# Mutations in a nanobody directed at a Bacillales tetratrico peptide repeat protein

Target: MNTKSNFRERLNKAIALREDGRAKQDMAILKEARDLLLNMSKDHPDNAEINYQIGIAYDNSGLNNKAIPYYVKSIDQGLSGSDLQRCLFGLKACSAPLSIRIFACGGFST

Starting nanobody (VHH): QVQLVESGGGLVQAGGSLRLSCAASGSTGPPLNMGWYRQAPGKQRELVAAIDVLGGTKYADSVKGRFTLSRDNAKNTVYLQMNSLKPEDTAVYYCNVKHGRYYWGQGTQVTVSS

Co-folded model of the target and the binder:
Amino acid sequence: MNTKSNFRERLNKAIALREDGRAKQDMAILKEARDLLLNMSKDHPDNAEINYQIGIAYDNSGLNNKAIPYYVKSIDQGLSGSDLQRCLFGLKACSAPLSIRIFACGGFST
Amino acid sequence: QVQLVESGGGLVQAGGSLRLSCAASGSTGPPLNMGWYRQAPGKQRELVAAIDVLGGTKYADSVKGRFTLSRDNAKNTVYLQMNSLKPEDTAVYYCNVKHGRYYWGQGTQVTVSS
Repeated sequence: MNTKSNFRERLNKAIALREDGRAKQDMAILKEARDLLLNMSKDHPDNAEINYQIGIAYDNSGLNNKAIPYYVKSIDQGLSGSDLQRCLFGLKACSAPLSIRIFACGGFST
Repeated sequence: QVQLVESGGGLVQAGGSLRLSCAASGSTGPPLNMGWYRQAPGKQRELVAAIDVLGGTKYADSVKGRFTLSRDNAKNTVYLQMNSLKPEDTAVYYCNVKHGRYYWGQGTQVTVSS
């Protein structure tokens, strides 16, 4: 099994687990999915898609304050396409009054 | 790689207006933050205005009510509309963009004569 196949398989399994946890409204399953994604991020720290999925996992658990930094990081790492559009929607929904927090997470040089 | 193209500076009489533009060309997605700093001779560089990817804005107290910042995410361009200009606004204005790393423009001179 090559590294690319293992990465996609692991990510798809974590996403499926998160979706199952959301459908069942099961916070323990959502935490398990989130912990898998966080562990993957250690191996892929600059991967926008993983950071986006971590954001969703926190969002699904109602942990909006924790979701926001991951959504912001994924945008800053070049998230694109339909994932970007969903990320912007989620960020907006999680982040009233986000404008202050976005600047704190990735503000101008100081 | 983000490249910044600044325009709109120049000489204007007090009470006049200028519009600064900064286009961020690159390969992916909108920049997280865009905005303007300024530096007058003998002074520290200061934030003038910043706008985030969701359109949230921040202004220096000295420009509130006179300057308006907006962005066009389709063009990755930020605009600073400067109205009711004062001699104290005379400075080099630098575009600043956050998209992974920080990018700075070359600076454009704004000179407001009394």

The target sequence comes from a tetratrico peptide repeat group 5 domain-containing protein and may represent one domain. The site includes helical residues (Val72, Ile75, Asp76, Leu84, Leu88, Leu91, Lys92, Ile102, Phe103) and loop residues (Gly78, Arg101, Phe108). The nanobody meets it with all three CDR loops and some framework.

All structures and binding outcomes here are computed, and none come from experiment. Numbering is sequential along each chain rather than by antibody convention. Mutations are always in the nanobody, and each candidate is made from, and compared with, the running best.

## Candidate 1: P30V+K98R+Y102F

In CDR1, Pro30 rests on target Leu84. In CDR3, Lys98 forms a salt bridge with target Asp76, while Tyr102 lies against target Gly107 and Phe108 and hydrogen-bonds to the Gly107 backbone.

The candidate is predicted to bind more tightly and becomes the running best. Val30 keeps the Leu84 contact, and Arg98 both pairs with Asp76 and packs against it. Phe102 only grazes target Ser109. Arginine's broader charged group may help, but the three effects cannot be separated.

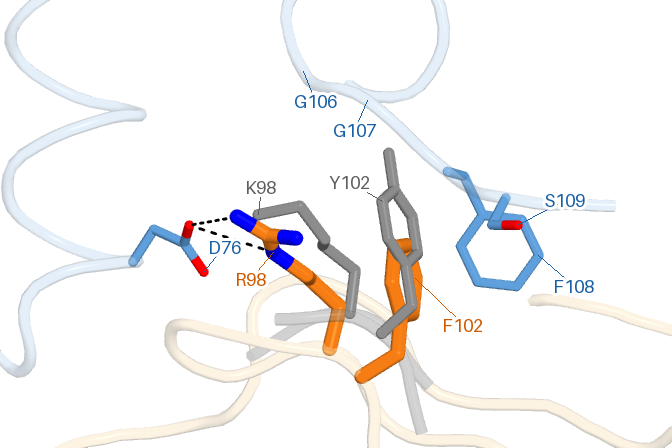
Y102F and K98R near target Asp76, Gly107 and Phe108, with old side chains gray, new ones orange and target residues blue. These views use one predicted model apiece and draw its polar contacts as dashes; a bond that most other predictions lack is treated as absent in the text.

## Candidate 2: V30D+N33A+G100D

Val30 and Asn33 of CDR1 touch target Leu84 and Phe103, respectively. Gly100 of CDR3 hydrogen-bonds through its backbone to target Asp76.

Computed binding goes down sharply, and no reliable pose emerges. Plausible causes are a charge against Leu84 and repulsion between the new Asp100 and target Asp76.

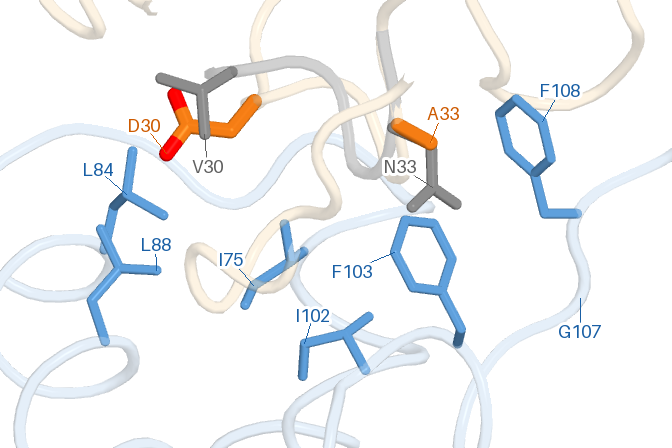
N33A and V30D overlaid on the earlier pose, near target Leu84 and Phe103.

## Candidate 3: N33I

The polar CDR1 residue Asn33 sits against target Phe103.

Isoleucine here is predicted to boost binding and is carried forward. Ile33 contacts target Ile102, Phe103 and Phe108, a nonpolar cluster that probably suits a hydrocarbon better than an amide. The pose also shifts: Asp52 gains a hydrogen bond to target Ser99, Leu54 reaches target Leu88, and Arg98 meets target Gly106.

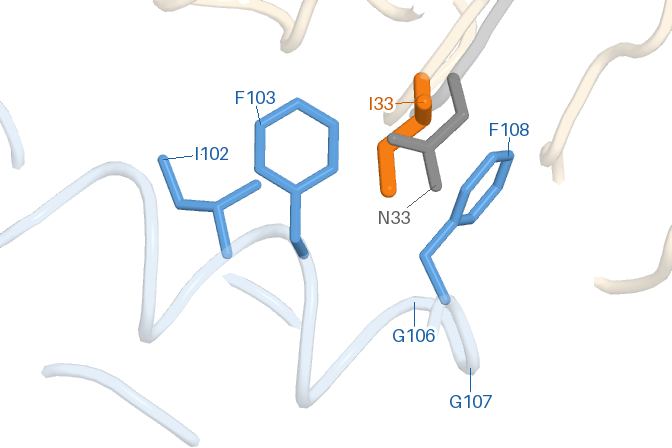
N33I beside target Ile102, Phe103 and Phe108.

## Candidate 4: L54G

Leu54 of CDR2 nestles among target Leu88, Leu91, Lys92, Leu98 and Ile102.

The glycine variant is expected to be a much weaker binder. Gly54 makes no lasting contact, and the Asp52 bond to target Ser99 and Arg98 contact with target Gly106 also disappear. Removing the side chain likely leaves a hydrophobic patch uncovered.

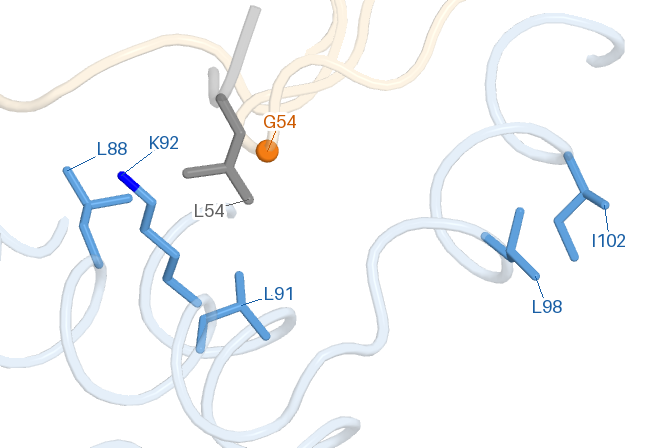
L54G with target Leu88, Leu91, Lys92, Leu98 and Ile102.

## Candidate 5: I51R+L54N

Both positions lie in CDR2, where Ile51 only brushes target Phe103 and Leu54 covers the leucine-rich patch.

Predicted binding falls steeply, with no dependable placement of the nanobody. Asparagine is probably too polar for the patch. Position 51 usually faces the nanobody core, so arginine could also disturb the loop.

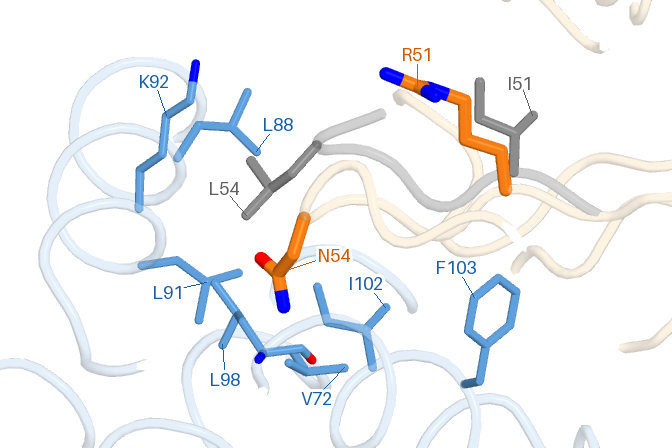
L54N and I51R overlaid on the earlier pose, near target Leu88, Leu91 and Phe103.

## Candidate 6: G29S+K58T+F102L

Gly29 of CDR1 skims target residues 78–80 and Leu84. Lys58 of CDR2 lies on target Phe103, and Phe102 of CDR3, in the current pose, touches target Gly107 and Phe108.

This combination is predicted to bind far more weakly. Ser29 meets target Gly78, but Thr58 merely grazes target Arg101 and Leu102 disengages. The pose moves, costing Thr28 its bond to the Gly78 backbone, Leu32 its contact with target Ile102, and Ile33 its contact with Phe108. Reduced cover of the target's aromatic rings may be responsible.

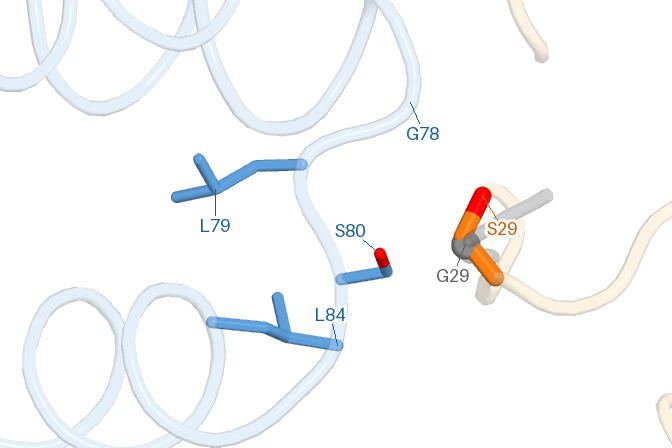
G29S beside target Gly78, Leu79, Ser80 and Leu84.

## Candidate 7: D52E+H99R

Asp52 of CDR2 hydrogen-bonds to target Ser99 and lies against target Ile102 and Phe103. His99 of CDR3 has only glancing contact with target Ile75, Asp76 and Gly78.

Computed binding goes up, making this the running best. Glu52 keeps the packing and now bonds to the Ile102 backbone, while Arg99 bonds to the Asp76 backbone and rests on Gly78. Thr57 gains a backbone hydrogen bond to target Arg101. Leu32 and Arg98 replace Tyr37 and Ala50 on target Phe108, and Ile33 leaves Ile102. Longer reach may help, though neither mutation is tested alone.

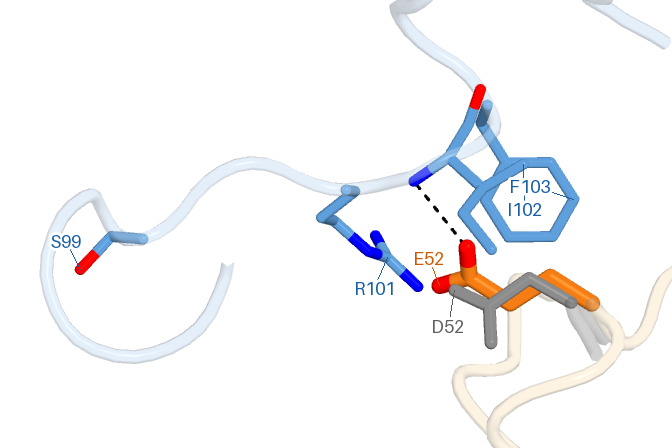
D52E with target Ser99, Arg101, Ile102 and Phe103.

## Candidate 8: T28Q+L54Q

Thr28 of CDR1 hydrogen-bonds to the backbone of target Gly78. Leu54 now contacts target Leu91, Lys92 and Ile102.

The pair is predicted to diminish binding. Gln28 loses the bond. Gln54 stays on Leu91 and Lys92 and bonds to the target Leu88 backbone, but leaves Ile102. The Glu52 and Thr57 bonds formed in candidate 7 also go. A new polar contact apparently cannot offset these losses.

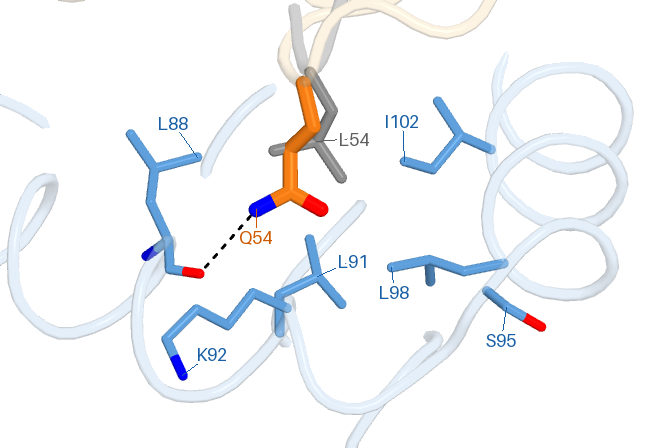
L54Q among target Leu88, Leu91, Lys92 and Ile102.

## Candidate 9: L32D+G56L+R98M

Leu32 of CDR1 contacts target Val72, Ile75, Asp76, Ile102 and Phe108. Gly56 of CDR2 just reaches target Arg101 and Phe103. Arg98 holds the salt bridge to Asp76 and touches Phe108.

A much weaker binder is expected, and its pose is uncertain. Asp32 would put a negative charge among nonpolar groups and near Asp76, while Met98 cannot form the salt bridge. Either could be costly, as could the added bulk at 56.

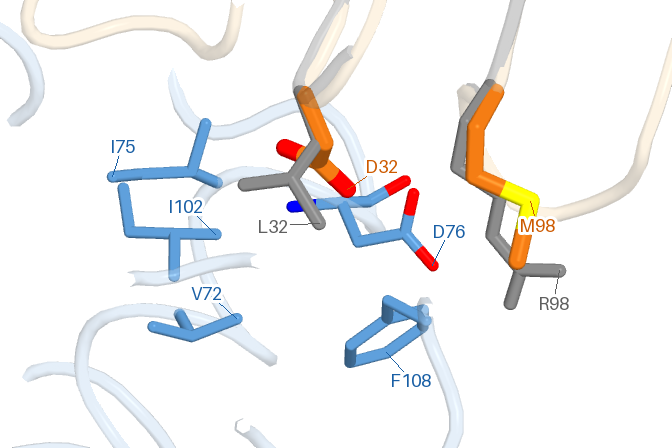
L32D and R98M overlaid on the earlier pose, near target Val72, Ile75, Asp76 and Phe108.

## Candidate 10: I33V+T57G+R98K

Ile33 touches target Phe103 and Phe108, Thr57 of CDR2 bonds through its backbone to target Arg101, and Arg98 engages target Asp76 and Phe108.

The candidate is predicted to bind more weakly. Val33 retains both rings and adds target Ile102, but Gly57 loses the bond. Lys98 keeps only the salt bridge, and Leu32 slips off Phe108. This fits a benefit from arginine's packing without isolating it.

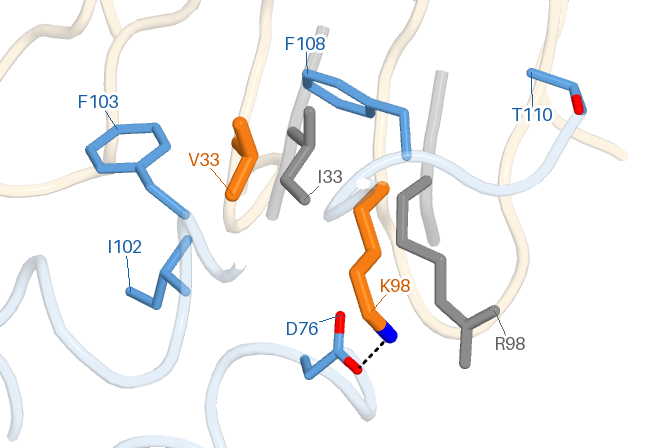
I33V and R98K with target Asp76, Ile102, Phe103 and Phe108.

## Candidate 11: E52M

Glu52 hydrogen-bonds to the backbone of target Ile102 and lies against that residue and Phe103.

With methionine, computed binding goes down. Met52 retains only Phe103. Thr57 loses its bond to target Arg101, and Leu32 and Arg98 leave target Phe108, although framework Leu47 reaches it. Despite its nonpolar neighbours, position 52 seems to need a good hydrogen-bond acceptor.

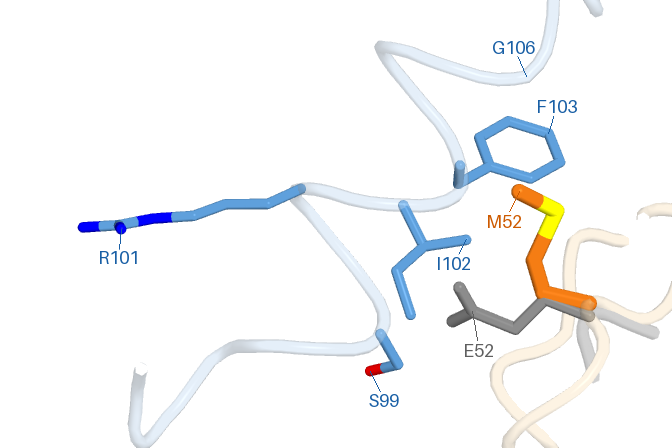
E52M near target Arg101, Ile102 and Phe103.

## Candidate 12: T28I+E52D+K58E

Thr28 and Glu52 bond to the target backbone at Gly78 and Ile102, respectively, and Lys58 rests on target Phe103.

These mutations are predicted to diminish binding greatly. Ile28 loses the bond, and in a shifted pose Asp52 and Glu58 settle on target Ile100. Leu32, Ile33 and Ala50 each lose contact with part of the target's nonpolar cluster. Earlier running bests tolerated Asp52, so that reversion is unlikely to explain the whole drop.

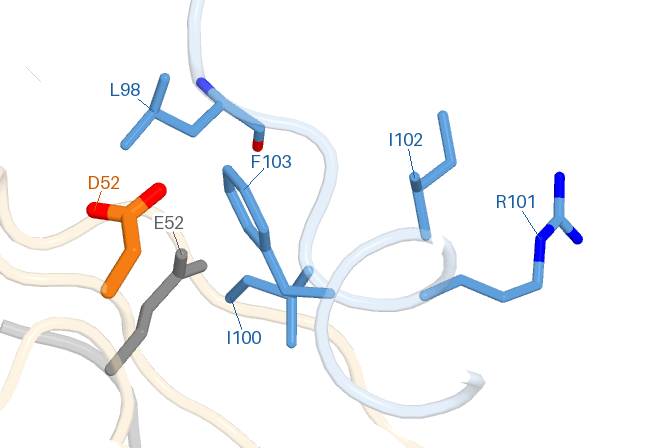
E52D with target Ile100, Ile102 and Phe103.

## Candidate 13: L32V

Leu32 spans target Val72, Ile75, Asp76, Ile102 and Phe108.

Computed binding is about unchanged, and leucine stays. Val32 keeps Ile75, Asp76 and Phe108 but gives up the others. Nonpolar character may matter more here than exact size.

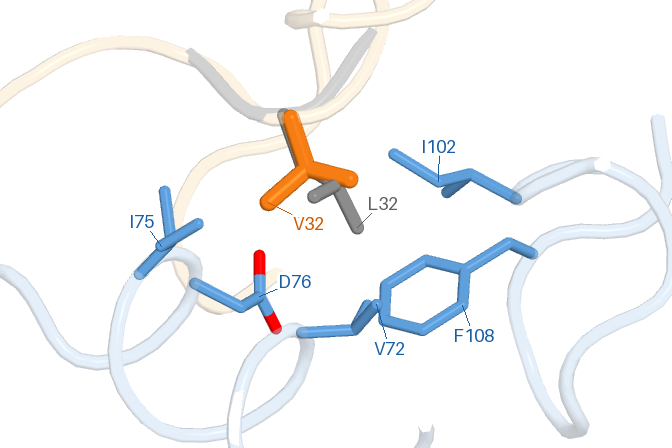
L32V among target Val72, Ile75, Asp76, Ile102 and Phe108.

## Candidate 14: T57I

Thr57 meets the target through its backbone hydrogen bond to Arg101.

The variant is expected to bind about equally well and is not adopted. Ile57 has no persistent contact. Glu52 switches its bond from target Ile102 to target Ser99, and Ala50 replaces Leu32 and Arg98 on target Phe108. The Arg101 bond therefore appears dispensable.

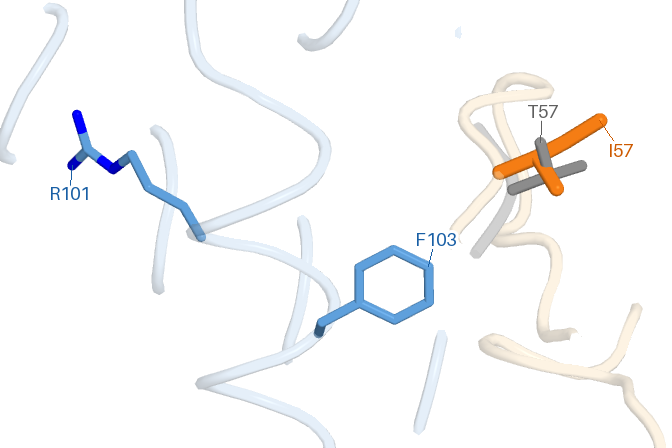
T57I near target Arg101 and Phe103.

## Candidate 15: A50F+R99S

Ala50 of CDR2 sits against target Phe103. Arg99 bonds to the target Asp76 backbone and touches target Gly78.

Computed binding goes down substantially. Phe50 finds no stable contact, and Ser99 scarcely reaches Asp76. As the pose shifts, Leu32 leaves target Ile102, and both it and Ile33 leave target Phe108. A ring at 50 may be too bulky, though serine could also contribute.

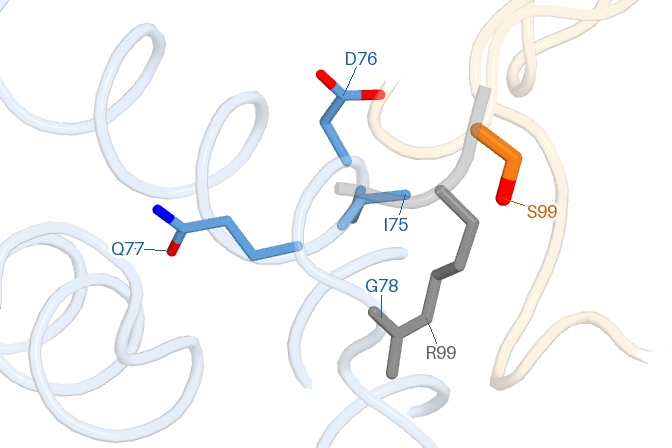
R99S beside target Ile75, Asp76 and Gly78.

## Candidate 16: E52R+F102L

Glu52 engages target Ile102 and Phe103, whereas nanobody Phe102 now only brushes target Thr110.

The result is predicted to bind much more weakly. Arg52 turns to the backbone of target Gly107, and Leu102 makes no sustained contact. Leu32 leaves target Ile102 and Phe108, and Ile33 leaves Phe103. Swapping an acceptor for a bulky donor at 52 is a plausible cause, but F102L also featured in the large drop of candidate 6.

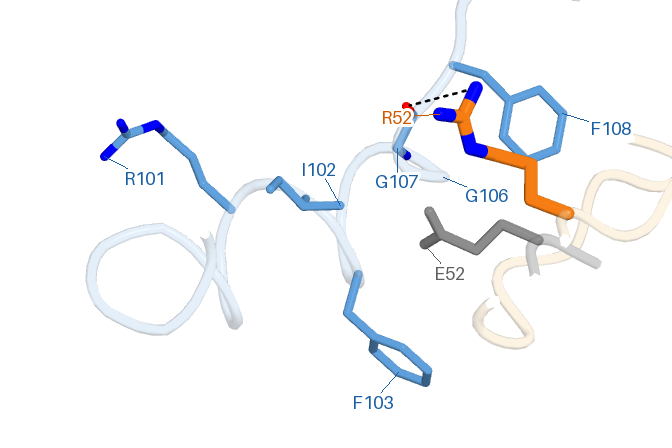
E52R with target Ile102, Phe103 and Gly107.

## Candidate 17: L54S+K58F+G100Y

Leu54 covers target Leu91, Lys92 and Ile102, Lys58 touches target Phe103, and the Gly100 backbone bonds to target Asp76.

A far weaker binder is expected, with no trustworthy pose. Serine probably leaves the hydrophobic patch exposed, and tyrosine may crowd the close backbone approach to Asp76. The effect of Phe58 is unresolved.

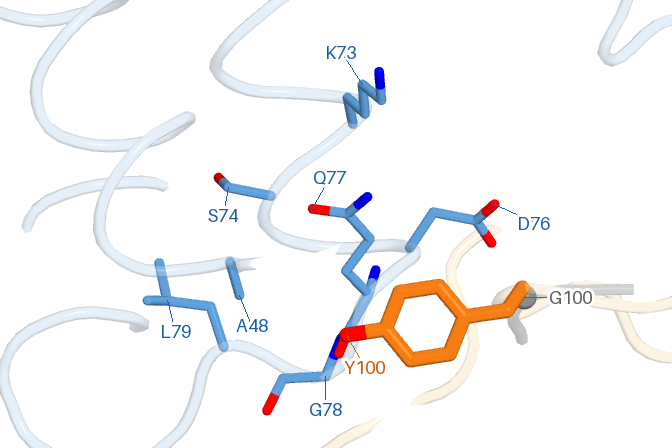
G100Y overlaid on the earlier pose, near target Lys73, Asp76 and Gln77.

## Candidate 18: V30L+R99H

Val30 rests on target Leu84, and Arg99 contacts target Gly78 and the Asp76 backbone.

Predicted binding holds roughly level, so the running best stands. Leu30 keeps Leu84, while His99 loses the hydrogen bond. Glu52 again switches to target Ser99, and Tyr37 and Ala50 return to target Phe108. This hints that D52E drove the gain in candidate 7, although V30L could mask a loss.

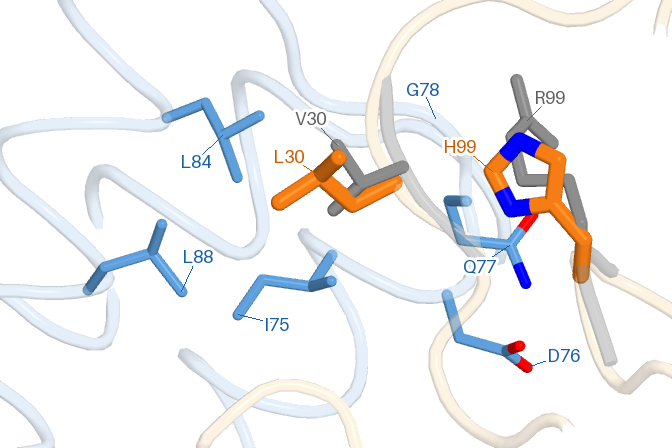
R99H and V30L near target Asp76, Gly78 and Leu84.

## Final design and preferences of the site

Final sequence: QVQLVESGGGLVQAGGSLRLSCAASGSTGVPLIMGWYRQAPGKQRELVAAIEVLGGTKYADSVKGRFTLSRDNAKNTVYLQMNSLKPEDTAVYYCNVRRGRFYWGQGTQVTVSS

The overall best is candidate 7, carrying P30V+N33I+D52E+K98R+H99R+Y102F. Its interface is modelled with confidence, and it is expected to be a much stronger binder than the starting nanobody.

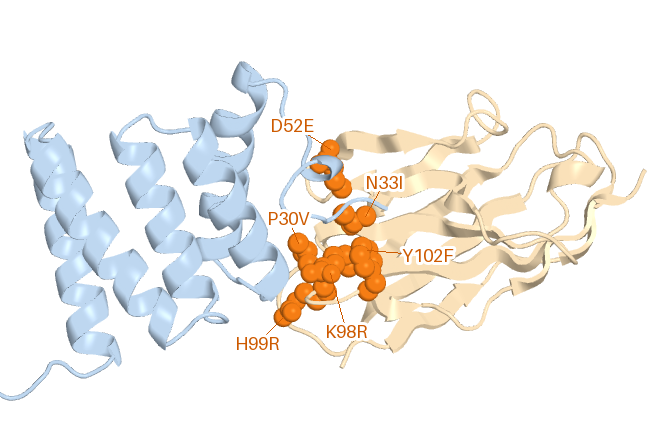
The final complex, with the target pale blue, the nanobody pale orange and side chains that differ from the start as orange spheres.

The predictions favor aliphatic side chains over the target's nonpolar surfaces. The clearest cases are nanobody Ile33 on target Phe103 and Phe108, and Leu54 on target Leu91, Lys92 and Ile102. Valine or leucine suits both position 30, against target Leu84, and position 32, against target Ile75 and Phe108.

Among polar contacts, they favor glutamate at 52, bonding to target Ile102 or Ser99. At target Asp76, they favor a salt bridge from 98, probably best made by arginine, and a backbone approach by Gly100. Positions 57 and 99 look more tolerant. Thr28, Ala50, Lys58 and Phe102 seem worth keeping, though their replacements appear only in combinations.

The predictions most directly disfavor glycine at 54 and methionine at 52. Combined mutations also argue against polar residues at 54, acids at 30, 32 or 100, arginine at 52, and bulky rings at 50 or 100.